Researcher: The target is the Drosophila MD-2-related lipid-recognition domain-containing protein.

Target sequence: MYLAWLVFVILLPDWSAGAEPKIVYKATNIECIGNPKRAVNLSCIIKAINWNKAVAQMDCDLVVPLRNFSIQLEVFKKGYSNQYHPFLVNVTFNACDILAKRSFLPYGTIMWRTVKEFSNVNHPCPIENHLYARNLSIDENMLPVLPLGIYMFSLRITDVSPKGLSEYVGVIKFYFQAMEMIRIKKNIN

Starting minibinder: SADVAYARAMIEEMEEQIEELEDEKDYVKEHDPDDEEKIEGINGDINLLEQLKSNFEQYLAEQ

Modeller: Every structure here, and every gain, loss or tie, is computed rather than measured.

Researcher: Tell me what valines in place of the binder's Gln17 and Leu52 do to affinity.

Modeller: They lower predicted affinity. Leu52 rests against target Val89, Val91 and Tyr107, while Gln17 only grazes target Pro106. The variant cannot be placed reliably. Valine's short reach or poor fit in helices may be responsible.

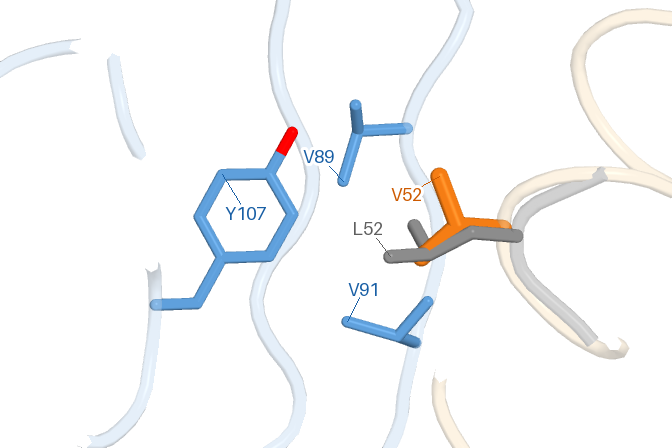
Valine in place of Leu52, old side chain gray and new orange, with target Val89, Val91 and Tyr107 in blue. Throughout, dashed lines are the polar contacts of just the one model drawn; the description keeps to bonds found in a majority of the models.

Researcher: Do histidine in place of Glu40 and glutamine in place of Ile42 improve binding, or are they a liability?

Modeller: They improve predicted binding, making this the template for further substitutions. Neither old residue has a steady target contact. His40 hydrogen-bonds to target Asp97, which glutamate might repel, and Gln42 brushes target Arg102. Either could contribute.

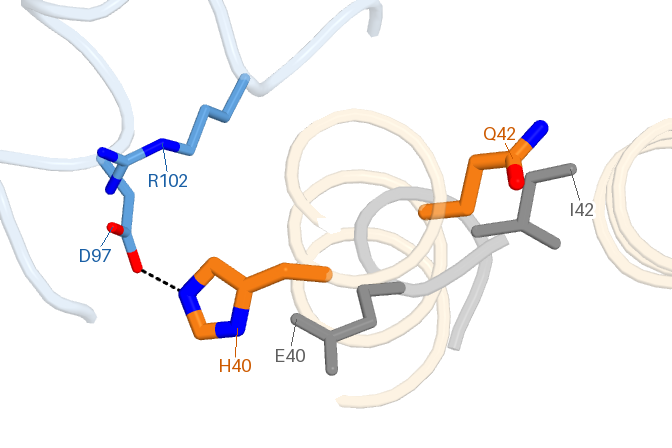
Histidine in place of Glu40 and glutamine in place of Ile42, with target Asp97 and Arg102.

Researcher: Would lysine in place of Tyr6, with phenylalanine in place of Gln17, mature affinity?

Modeller: No, predicted affinity erodes sharply, and no dependable pose emerges. Tyr6 lies against target Leu88, Val145, Leu146 and Pro147 and hydrogen-bonds to the Val145 backbone. A charge probably suits that greasy patch poorly, though Phe17 may share the blame.

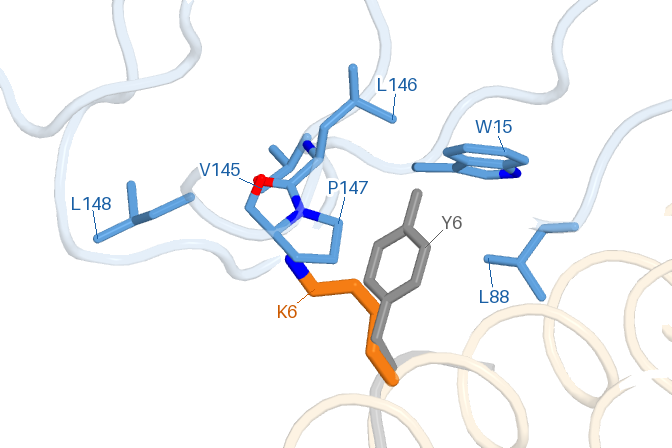
Lysine in place of Tyr6, overlaid on the template's pose, with target Leu88, Val145, Leu146 and Pro147.

Researcher: Is glutamine in place of His40, with isoleucine in place of Asp45, worth pursuing?

Modeller: No, it is predicted to bind worse. Gln40 loses the bond to target Asp97. Asp45 hydrogen-bonds to target Ser103 and the Phe104 backbone, which isoleucine's side chain cannot do. The binder sits differently, with Ile45 against target Phe87 and Leu88.

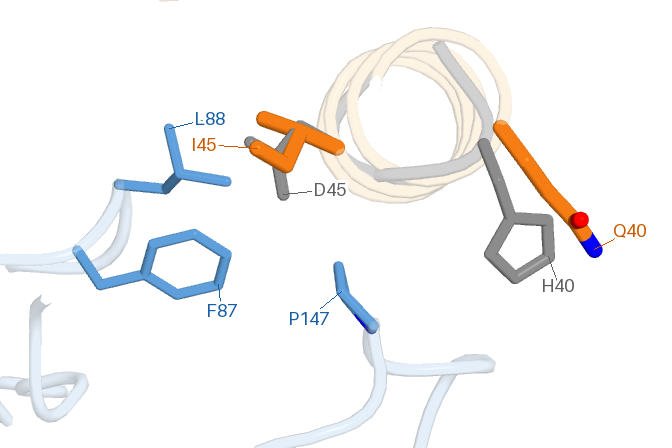
Isoleucine in place of Asp45 and glutamine in place of His40, the old binder overlaid on the new pose, with target Phe87, Leu88 and Pro147.

Researcher: Do methionine in place of Glu13 and tyrosine in place of Asp45 weaken or strengthen the association?

Modeller: They greatly weaken the modelled association, leaving its geometry uncertain. Glu13 has no steady target partner, so the likelier cause is a bulky ring replacing the small carboxylate that holds the target's Ser103 loop.

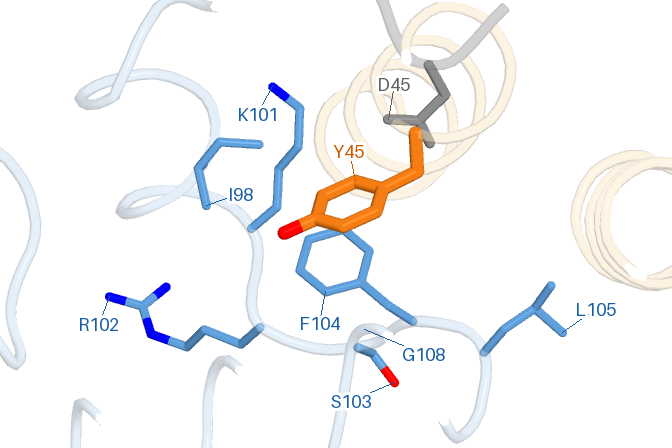
Tyrosine in place of Asp45, with target Ser103, Phe104 and Leu105.

Researcher: What do methionine in place of Asp3 and phenylalanine in place of Leu21 do to affinity?

Modeller: They raise predicted affinity, and both enter the template. Position 3 gives up a salt bridge with target Lys77, keeps target Phe87 and adds Leu88. Phe21 meets target Phe104 and Leu105, where leucine only skims Leu105. As the pose shifts, binder Asn55 gains target Leu88 and Val89, while binder Tyr6 loses target Leu88 and Val145. Added nonpolar contact plausibly outweighs the losses.

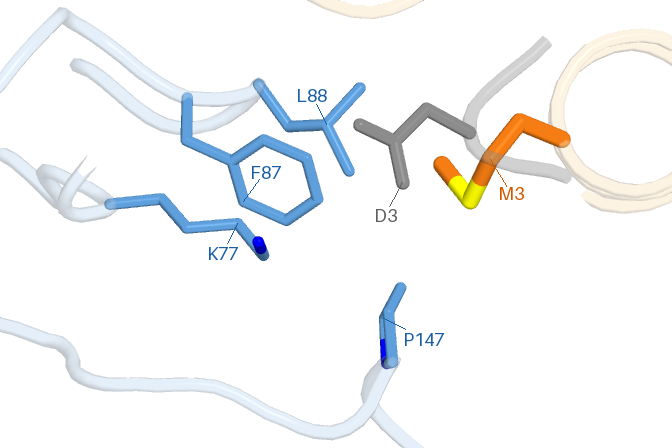
Methionine in place of Asp3, with target Lys77, Phe87, Leu88 and Pro147.

Researcher: Are isoleucine in place of Glu37 and valine in place of Asn55 an improvement or a liability?

Modeller: A severe predicted liability, with no trustworthy pose. Glu37 contacts target Arg102, and Asn55 hydrogen-bonds to the backbone of target Asn90. Both replacements are nonpolar and branch near the backbone, which may suit neither these polar partners nor the helix.

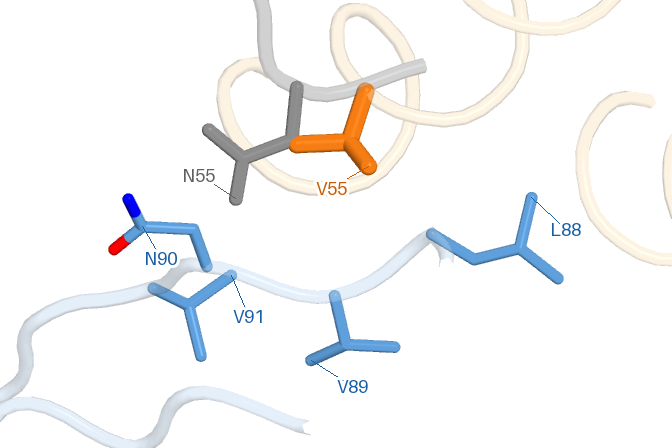
Valine in place of Asn55, with target Leu88, Val89, Asn90 and Val91.

Researcher: Would leucine in place of Phe21, with lysine in place of Leu49, count as affinity-maturing?

Modeller: No, computed affinity falls steeply, and the binder's placement is unresolved. Both old residues touch target Leu105, and Phe21 also covers target Phe104. Shrinking one and charging the other probably disrupts this hydrophobic cluster.

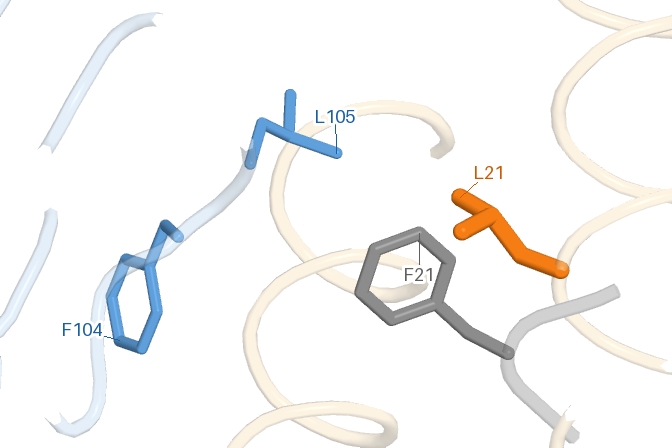
Leucine in place of Phe21, with target Phe104 and Leu105.

Researcher: Are glutamates in place of Asp45 and Asn55 worth pursuing?

Modeller: No, predicted binding is far worse, with no convincing pose. Both original residues hydrogen-bond to the target's backbone, which demands precise spacing. Glutamate may be too long at 45 despite keeping the charge, or unwelcome beside target Leu88 and Val89 at 55.

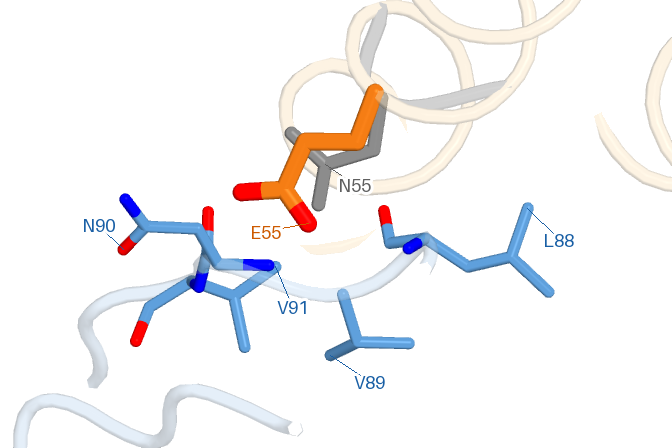
Glutamate in place of Asn55, overlaid on the template's pose, with target Leu88, Val89, Asn90 and Val91.

Researcher: Do tryptophan in place of Asp45 and phenylalanine in place of Leu49 strengthen or weaken the association?

Modeller: They weaken it greatly in the prediction. Trp45 trades aspartate's hydrogen bonds for one to the target's Lys101 backbone and touches target Ile98, Ser103, Gly108 and Met111. The pose shifts, position 49 moves from target Leu105 to Tyr107, and binder Leu48 also loses Leu105. The binder's first helix gains contacts, apparently too little to compensate.

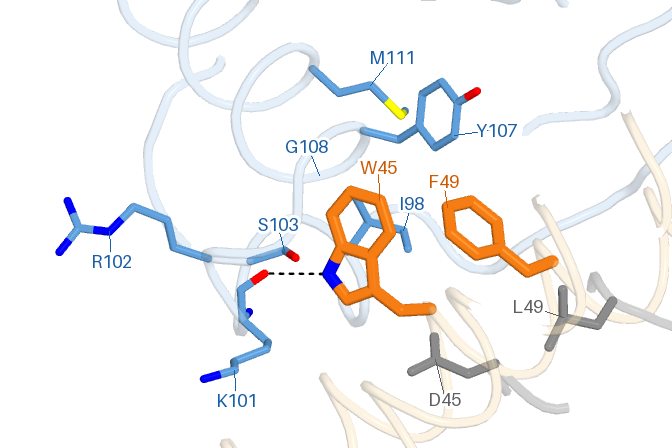
Tryptophan in place of Asp45 and phenylalanine in place of Leu49, with target Ile98, Lys101, Ser103, Tyr107 and Met111.

Researcher: Tell me how valine in place of Ala7 and isoleucine in place of Gln42 affect affinity.

Modeller: They raise predicted affinity, and the template takes both. Neither old residue holds the target steadily. Val7 grazes target Leu88, the restored Ile42 makes nonpolar contact with target Phe104, and Asp45 adds a hydrogen bond to the target's Leu105 backbone, though Asn55 loses Leu88. This hints that His40 drives the second round's gain.

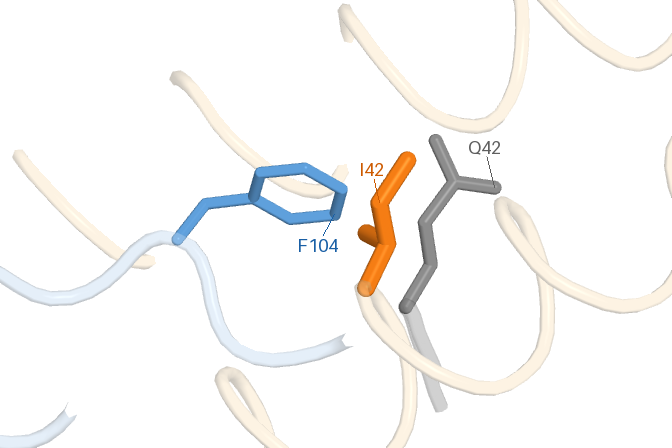
Isoleucine in place of Gln42, with target Phe104.

Researcher: Does leucine in place of Phe21, with glutamate in place of Lys29, help binding or hurt it?

Modeller: Neither; predicted binding is about the same. Leu21 loses target Phe104 and scarcely reaches Leu105, while position 29 has no steady contact either way. That points toward Lys49 in the eighth round's loss, although the template differs.

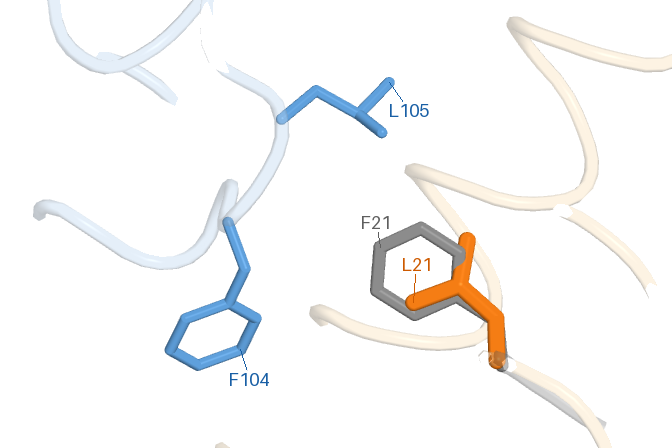
Leucine in place of Phe21, beside target Phe104 and Leu105.

Researcher: Would aspartate in place of Gly41 and tryptophan in place of Tyr59 mature affinity?

Modeller: No, they erode predicted affinity. Either ring at 59 touches target Leu88. Gly41 lightly contacts target Arg102 and Phe104, whereas Asp41 meets target Lys101. Binder Asp45 gains a salt bridge to that lysine but loses its bond to target Ser103, and binder Lys38 and Ile42 leave target Phe104. A side chain at 41 may crowd this loop.

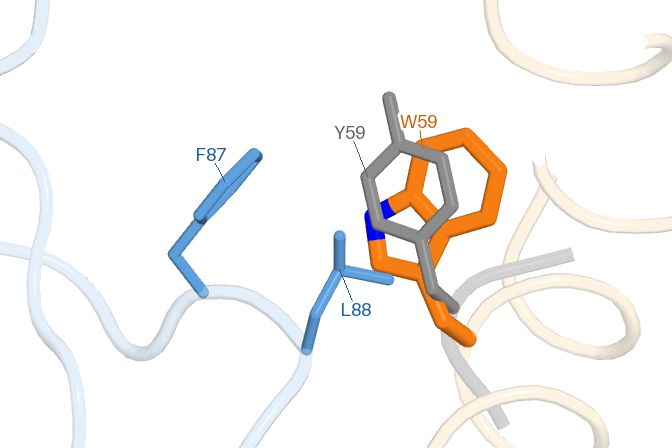
Tryptophan in place of Tyr59, with target Phe87 and Leu88.

Researcher: Is aspartate in place of Glu37, with tyrosine in place of Lys38, worth pursuing?

Modeller: Not for binding, which is predicted to be about unchanged, so the template stays. The pose shifts, and the shorter Asp37 loses the salt bridge with target Arg102. Tyr38 leans on target Phe104 as lysine does. The bridge may be dispensable, or tyrosine may offset its loss.

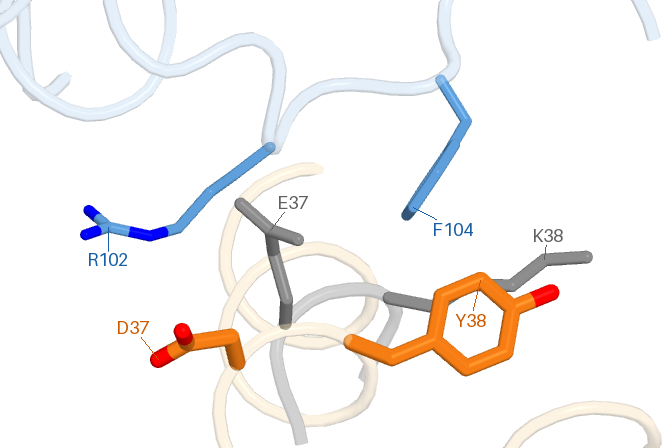
Tyrosine in place of Lys38 and aspartate in place of Glu37, with target Arg102 and Phe104.

Researcher: Do tyrosine in place of Asp45 and phenylalanine in place of Gln51 weaken or strengthen the association?

Modeller: They weaken the modelled association drastically, and no reliable pose remains. Asp45 bonds to the target loop from Ser103 to Leu105, while Gln51 lies on target Val91 and bonds to the Thr92 backbone. The rings probably remove both polar anchors.

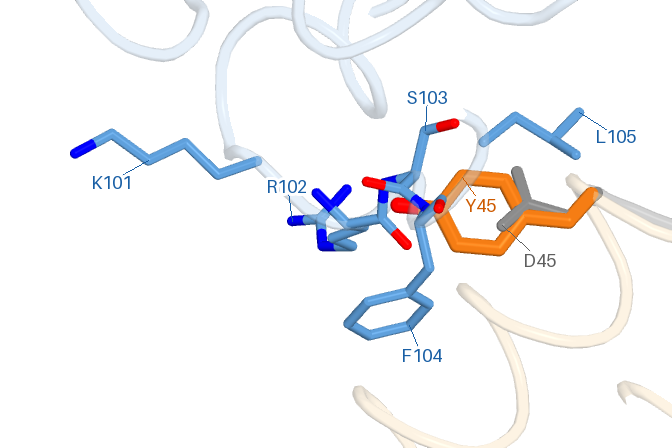
Tyrosine in place of Asp45, overlaid on the template's pose, with target Ser103, Phe104 and Leu105.

Researcher: What do isoleucine in place of Glu13 and leucine in place of Phe21 do to affinity?

Modeller: They leave predicted affinity about level, and neither is kept. Position 13 has no steady contact before or after. The pose shifts, and Leu21 again loses target Phe104 and most contact with Leu105. The contacts don't explain why that costs so little.

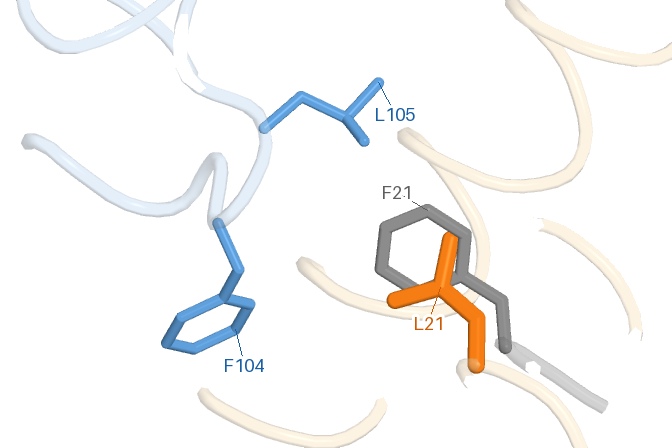
Leucine in place of Phe21, shown with target Phe104 and Leu105.

Researcher: Which design comes out best?

Modeller: The eleventh round's template, with a confidently modelled interface and far better predicted binding than the start. It carries Met3, Val7, Phe21 and His40.

Final sequence: SAMVAYVRAMIEEMEEQIEEFEDEKDYVKEHDPDDEEKIHGINGDINLLEQLKSNFEQYLAEQ

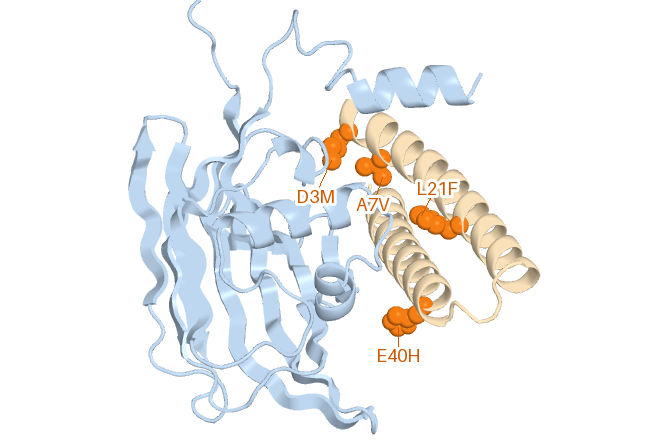
The final complex, target pale blue and binder pale orange, with side chains that differ from the start as orange spheres.

Researcher: What does this target want from a binder?

Modeller: The predictions favor a helix combining polar anchors with hydrophobic contact, though paired substitutions leave individual roles inferred. Asp45 holds the target's Ser103 loop, Gln51 and Asn55 bond to the target's strand backbone, and His40 reaches target Asp97.

Leucines at binder positions 48, 49 and 52 cover target Val89, Val91, Phe93 and Leu105. Binder Met3, Phe56 and Tyr59 gather around target Leu88, and Ile42 meets target Phe104. Binder positions 13, 21, 29, 37 and 38 look more tolerant.

The predictions favor keeping Gly41 small and avoiding lysine at 6 or 49, a shorter side chain at 52, or loss of the amides at 51 and 55. Above all they favor keeping Asp45: every variant replacing it, even with glutamate, is predicted to bind worse.